Designing a nanobody against the toxin ParE1

The target is the toxin ParE1 from Devosia: MRFSLNYKAVMPMRAIDLKPLAREDWRGIWDHGIENWSATTAKSYYNRIANRLEDLAVGKLIGLPAYNYPGVLKSLIGSHAIYFRIEPKTLTVLRILHQGMDVGKNL

The starting nanobody, numbered sequentially rather than by an antibody scheme, is: QVQLVESGGGLVQAGGSLRLSCAASGFTFPPTILAWYRQAPGKEREWVAAILTRRNELKYADSVKGRFTISRDNAKNTVYLQMNSLKPEDTAVYYCYVFSMNSYWGQGTQVTVSA

Structure prediction before any mutation:
Amino acid sequence: MRFSLNYKAVMPMRAIDLKPLAREDWRGIWDHGIENWSATTAKSYYNRIANRLEDLAVGKLIGLPAYNYPGVLKSLIGSHAIYFRIEPKTLTVLRILHQGMDVGKNL
Amino acid sequence: QVQLVESGGGLVQAGGSLRLSCAASGFTFPPTILAWYRQAPGKEREWVAAILTRRNELKYADSVKGRFTISRDNAKNTVYLQMNSLKPEDTAVYYCYVFSMNSYWGQGTQVTVSA
Repeated sequence: MRFSLNYKAVMPMRAIDLKPLAREDWRGIWDHGIENWSATTAKSYYNRIANRLEDLAVGKLIGLPAYNYPGVLKSLIGSHAIYFRIEPKTLTVLRILHQGMDVGKNL
Repeated sequence: QVQLVESGGGLVQAGGSLRLSCAASGFTFPPTILAWYRQAPGKEREWVAAILTRRNELKYADSVKGRFTISRDNAKNTVYLQMNSLKPEDTAVYYCYVFSMNSYWGQGTQVTVSA
């Protein structure tokens, strides 16, 4: 039991750094959506991922530990998991992997 | 190709105003975050203001709240920072930042506020 640190300190907007593999992951999700669903559905799913990254960047959501990867957090959104690190001024996105596949196994 | 072109910096006396512009082009995906950062001599870059486009939400650092206004013109793909009641402490290089499936940074524009 402790004092609530939710007493609002100003939460600066962290810049988002998508590493090359994460950029490829997200583009692949977009391409899959365009090819297999409507443009409207693909855009909606793109926006869900963008909103999650925004919430993580401002600290509205806290990720869960990614076991076997010290300092790595994950956040589940739709059918995917975002793997990332949090630093004072930067949200570093490592991967955006499909969670229903073995992709989350043994990362 | 993505381009961010900042303008509107300069020298101004304390109490004055400047409007910074950032013309943004070449994005494949609509920007979801539009922001301004600044870096004063000898200090780390700090966040100033942001538009969270999907939430239609404007956010400001405490040090500029009430004095600065971030805005956008979607038709021109341009982001603005209206800076009023400027103080010497606002002296910095100001950077445009856009998030659109990747993060993009402008070259920076100098704002100098004399006492």

All structures and binding changes here are computed predictions, not laboratory measurements.

Is predicted binding worse or better with T32V, R54S and S103I? Worse. Val32 touches more of the target helix than threonine does, and Ser54 keeps the hydrogen bond to target Asn51. However, Ile103 gives up serine's hydrogen bond to the backbone of target Ile16, and the binder's bonds to the backbone of target Met13 and to target Tyr46 from Met101 also go. The added contacts may not repay these losses.

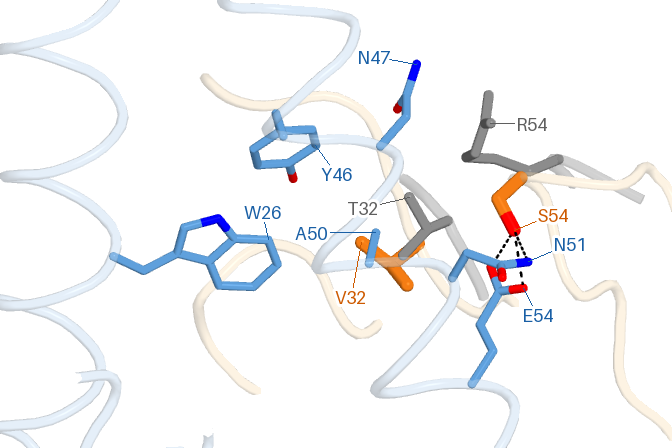
R54S and T32V near target Tyr46, Asn51 and Glu54, with old side chains gray, new ones orange and target residues blue. These views use one predicted model apiece and draw its polar contacts as dashes; the text counts only contacts that most of the models share.

How does a variant with F29Y, P30Q and F99Y fare against the best design so far, still the starting one? Far worse in the prediction, with no reliable placement on the target. The original Phe99 sits among target Ile16, Leu18, Trp26 and Leu53, a greasy pocket that may not welcome a hydroxyl.

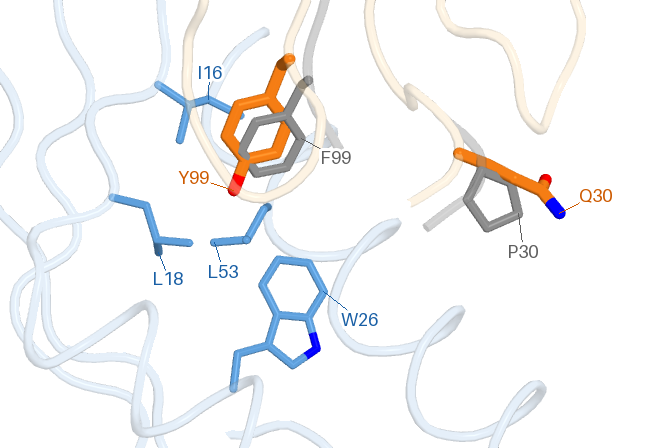
F99Y and P30Q, with target Ile16, Leu18, Trp26 and Leu53.

Do F29L, Y97S and F99Y affect binding? They seem to: predicted binding weakens sharply, and the pose is uncertain. Leu29 removes a ring that lies against target Trp30 and Tyr46. Ser97 is probably too short to replace a tyrosine that covers target Ala15 and bonds to the Ile16 backbone.

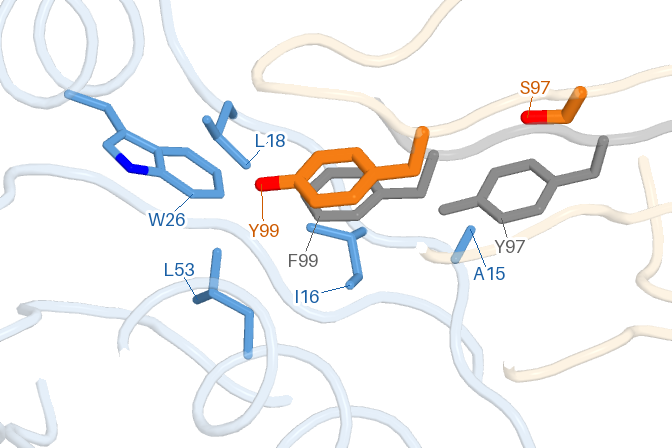
F99Y and Y97S, with target Ala15, Ile16, Leu18 and Trp26.

Is the variant with R54Y and F99Y an improvement? No, it is predicted to be a large step backward, without a dependable pose. The original Arg54 rests on target Asn47 and hydrogen-bonds to Asn51. F99Y is common to all three unplaced variants so far, which makes it suspect, although it never appears alone.

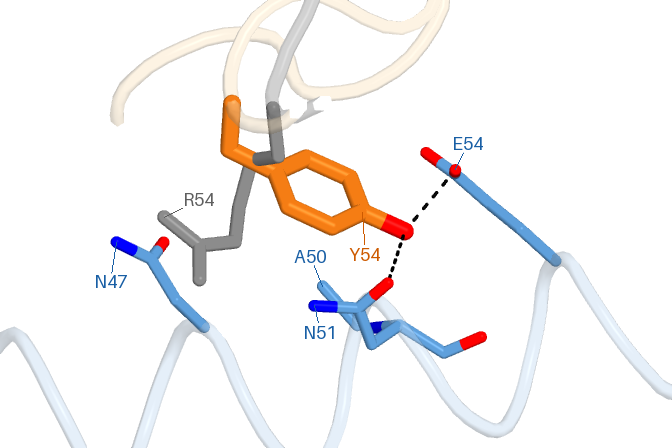
R54Y, with target Asn47, Asn51 and Glu54.

Can a variant with F29E, R54Y and M101I out-bind the best design so far? No, it is predicted to fall far short. Glu29 gains a salt bridge to target Arg27 but leaves Trp30. Tyr54 and Ile101 lose their predecessors' hydrogen bonds to target Asn51 and Tyr46, respectively. One new charge pair apparently cannot replace these contacts.

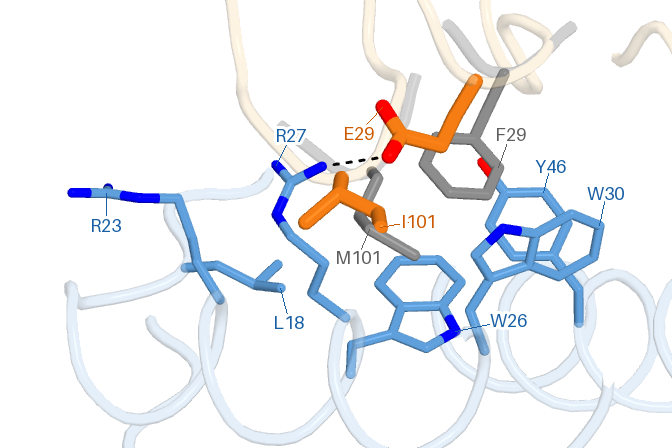
M101I and F29E, with target Trp26, Arg27, Trp30 and Tyr46.

Would E57D, F99L and M101F leave the design binding any differently? Yes, more weakly, by prediction. Position 57 has no lasting contact either way, and Phe101 extends its reach to target Trp30. Leu99, though, keeps only target Trp26 from the pocket that phenylalanine fills, which is the likeliest cost.

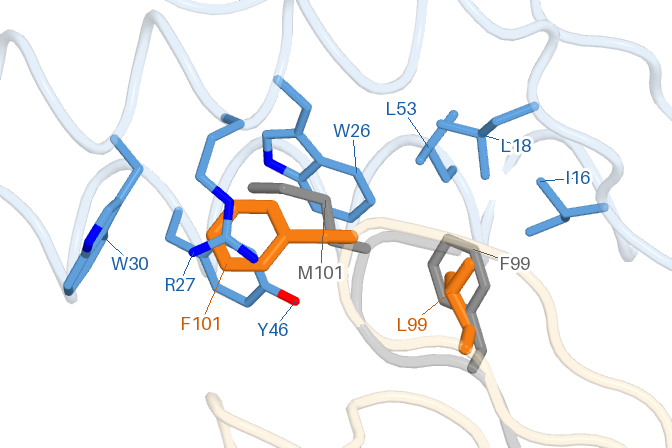
M101F and F99L, with target Ile16, Leu18, Trp26, Trp30 and Leu53.

Is predicted binding worse or better with P30Y, R54K and Y97V? Much worse, and no trustworthy pose emerges. Val97 cannot make tyrosine's hydrogen bond to the backbone of target Ile16, while replacing Pro30 may loosen CDR1. Lys54 preserves the positive charge, but its own effect cannot be separated.

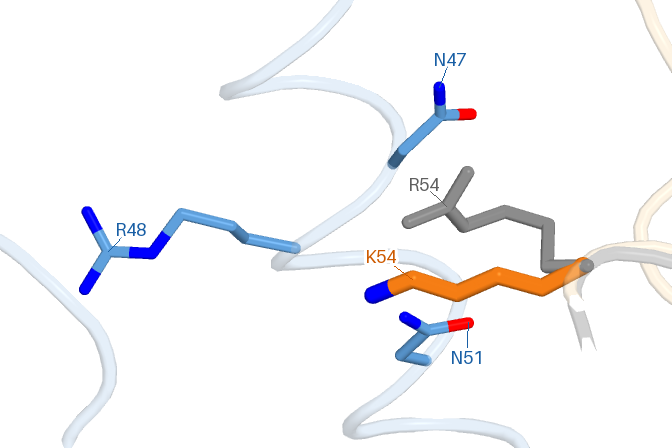
R54K laid onto the earlier design's pose, with target Asn47, Arg48 and Asn51.

How does the variant with F29W and F99H compare with the best design so far? It fares far worse computationally, and its position is unresolved. Both sites stay aromatic, so a ring alone seems insufficient. Tryptophan may be too bulky beside target Trp30, or histidine too polar for the pocket around target Leu18.

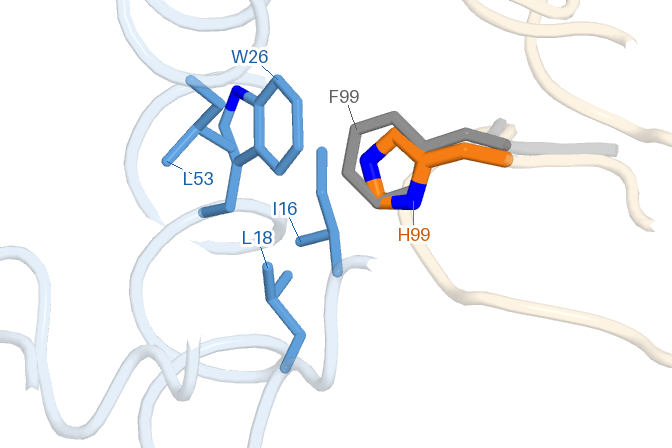
F99H, with target Ile16, Leu18, Trp26 and Leu53.

Do R54S, F99V and N102W change how the design binds? They appear to: modelled binding weakens. Ser54 retains its contacts with target Asn47 and Asn51, and Trp102 adds target Pro20 to the existing Arg23 contact. But Val99 only grazes target Ile16, suggesting that extra contact at the rim does not compensate for an emptied pocket.

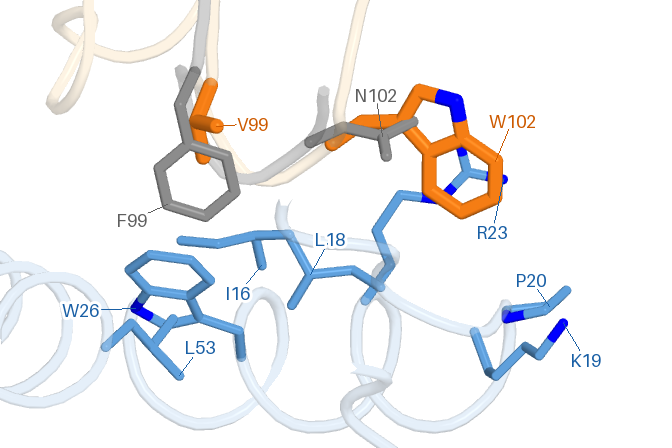
F99V and N102W, with target Ile16, Pro20, Arg23 and Trp26.

Is the variant with T32S, L52F and L58I an improvement? Yes, predicted binding improves. Ser32 exchanges threonine's contact with target Ala50 for a hydrogen bond to target Glu54. Phe52 keeps leucine's contact with target Met13 and also reaches Val58, while Ile58 has no steady partner. Binder Arg54 gains a salt bridge to target Glu54 too. Better pairing of that acid and broader hydrophobic cover could both contribute. All three mutations carry forward into the new best design so far.

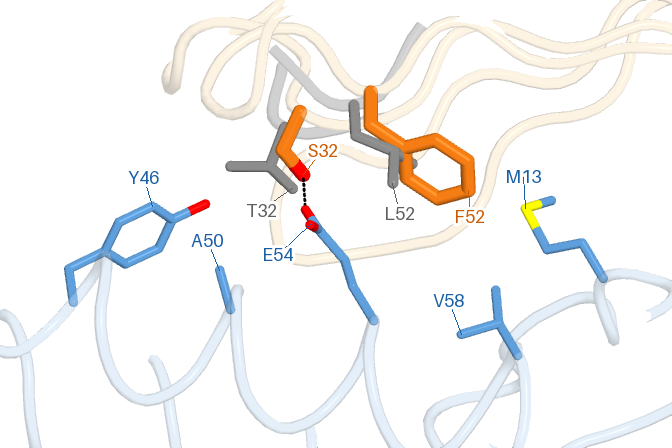
L52F and T32S, with target Met13, Ala50, Glu54 and Val58.

Can a variant with I33R and M101Y out-bind this design? Yes, it is predicted to. Where Ile33 simply rests against target Met13 and Glu54, Arg33 forms a salt bridge with that glutamate and a hydrogen bond to the backbone of target Arg14. Tyr101 retains methionine's contacts with target Trp26, Arg27 and Tyr46, and adds both packing and a hydrogen bond to the backbone at target Arg23. These gains seem to outweigh binder Tyr37 losing touch with target Ala15. Both mutations are kept, and the next step builds on them.

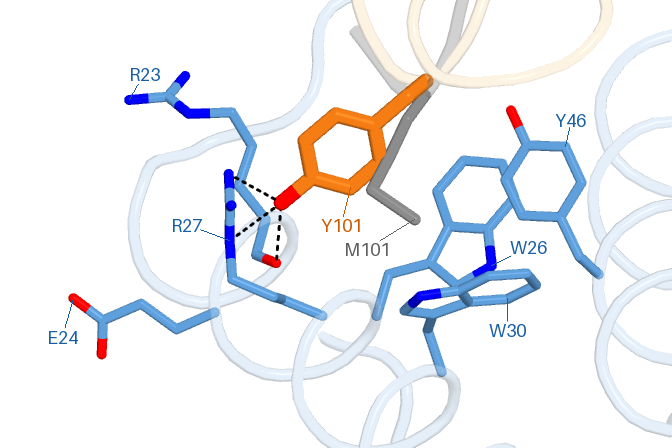
M101Y, with target Arg23, Trp26, Arg27 and Tyr46.

Would F29G, S32D and F99L make any difference to binding? Yes, it is expected to be much weaker. Gly29 abandons target Trp30 and Tyr46, and Leu99 touches only target Ile16. Asp32 bonds to target Tyr46 instead of Glu54, whose negative charge may repel it.

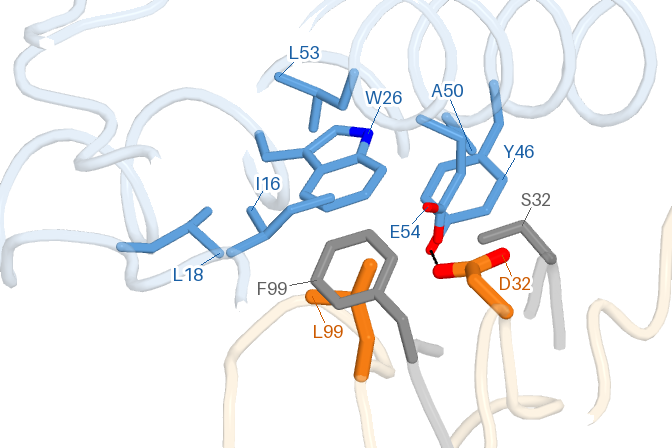
F99L and S32D, with target Ile16, Trp26, Tyr46 and Glu54.

Is predicted binding worse or better with S32R and R54Y? Far worse. Arg32 hydrogen-bonds to target Asn47 and Asn51, losing serine's bond to Glu54. Binder Arg54 by now forms a salt bridge with target Asp55, which Tyr54 reduces to a hydrogen bond, and binder Glu57 loses its pairing with target Lys60. Disturbed charge pairing may contribute, though binder Arg55 picks up target Asp55, and the contacts do not fully explain so large a drop.

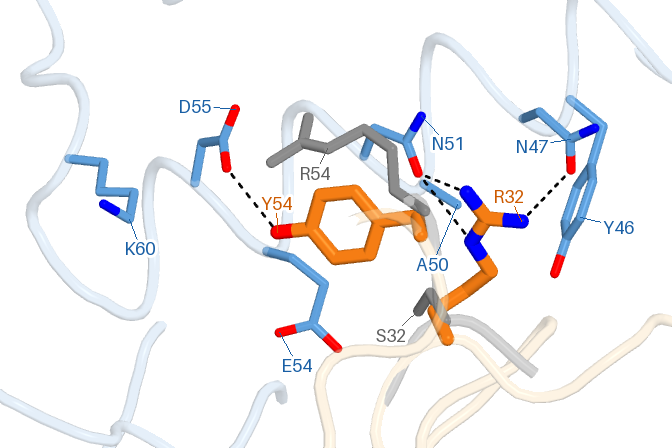
S32R and R54Y, with target Asn47, Asn51, Glu54, Asp55 and Lys60.

How does a variant with S32N, R54G and Y101G fare against the best design so far? It is predicted to fare worse. Asn32 touches target Ala50 rather than bonding to Glu54, and Gly54 scarcely meets target Asn51. Gly101 keeps its backbone bond to target Tyr46 but loses all of tyrosine's packing, probably leaving that helical surface poorly covered.

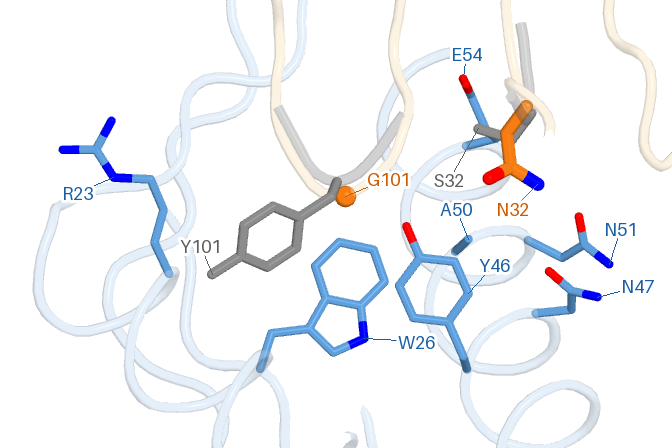
Y101G and S32N, with target Arg23, Trp26, Tyr46, Ala50 and Glu54.

Do F29L, R33E and K59F affect binding? They seem to: predicted binding falls steeply, with no credible pose. Glu33 puts a negative charge where arginine pairs with target Glu54, so repulsion is plausible. The variant also replaces the Phe29 ring and Lys59, which lies against target Met11 and Met13.

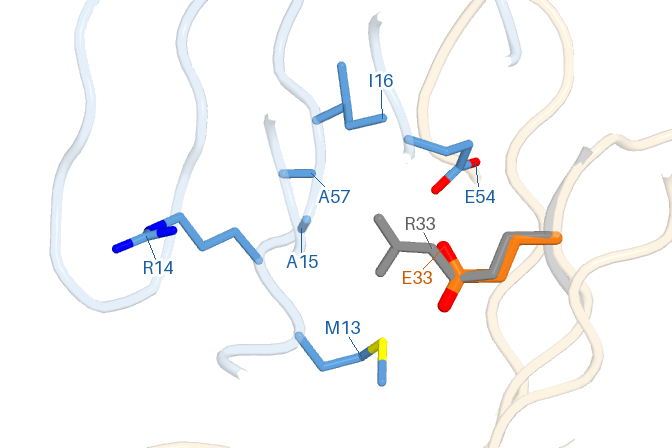
R33E laid onto the earlier design's pose, with target Met13, Arg14 and Glu54.

Is the variant with F29R and S32P an improvement? No, it is a large predicted step backward. Arg29 still touches target Trp30 and Tyr46, but may suit their rings less well than phenylalanine. Pro32 sits on target Ala50 and cannot donate a hydrogen bond to Glu54. Binder Arg54 also loses its salt bridge to target Asp55.

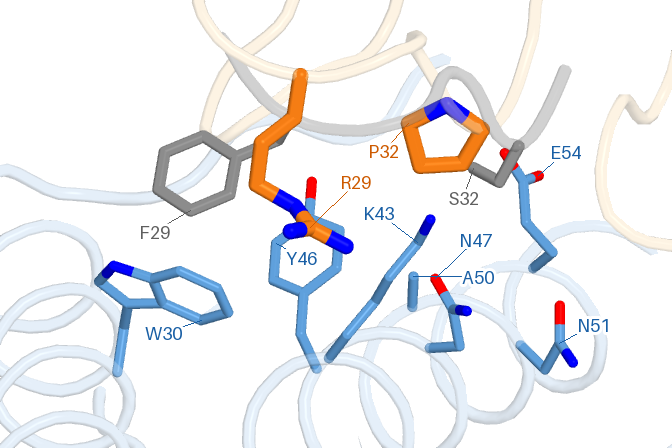
F29R and S32P, with target Trp30, Tyr46, Ala50 and Glu54.

The best design overall carries T32S, I33R, L52F, L58I and M101Y. It has a confidently modelled interface and is predicted to bind far better than the starting design.

Its sequence is: QVQLVESGGGLVQAGGSLRLSCAASGFTFPPSRLAWYRQAPGKEREWVAAIFTRRNEIKYADSVKGRFTISRDNAKNTVYLQMNSLKPEDTAVYYCYVFSYNSYWGQGTQVTVSA

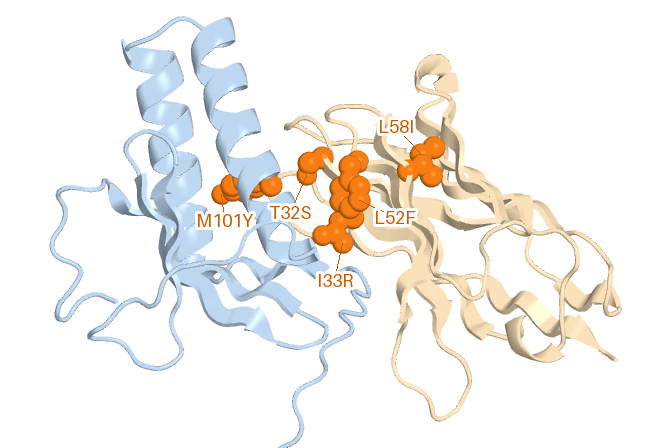
The final complex, with the target pale blue, the binder pale orange and side chains that differ from the start as orange spheres.

Because the mutations come in groups, each position's preference is an inference. The predictions favor Phe99 filling the pocket of target Ile16, Leu18, Trp26 and Leu53, and Phe29 against target Trp30 and Tyr46. Every variant replacing either does worse. Binder Tyr101 and Phe52 extend the aromatic cover toward target Arg23 and across target Met13 and Val58, respectively.

For the polar surface, the predictions favor a small hydrogen-bond donor at binder position 32 and arginine at 33, both facing target Glu54, with binder Arg54 near target Asp55. They also favor keeping binder Tyr97 and Ser103 bonded to the backbone of target Ile16. They argue against smaller or more polar side chains at 99, acids at 32 or 33, and trading established hydrogen bonds or pocket filling for extra surface contact.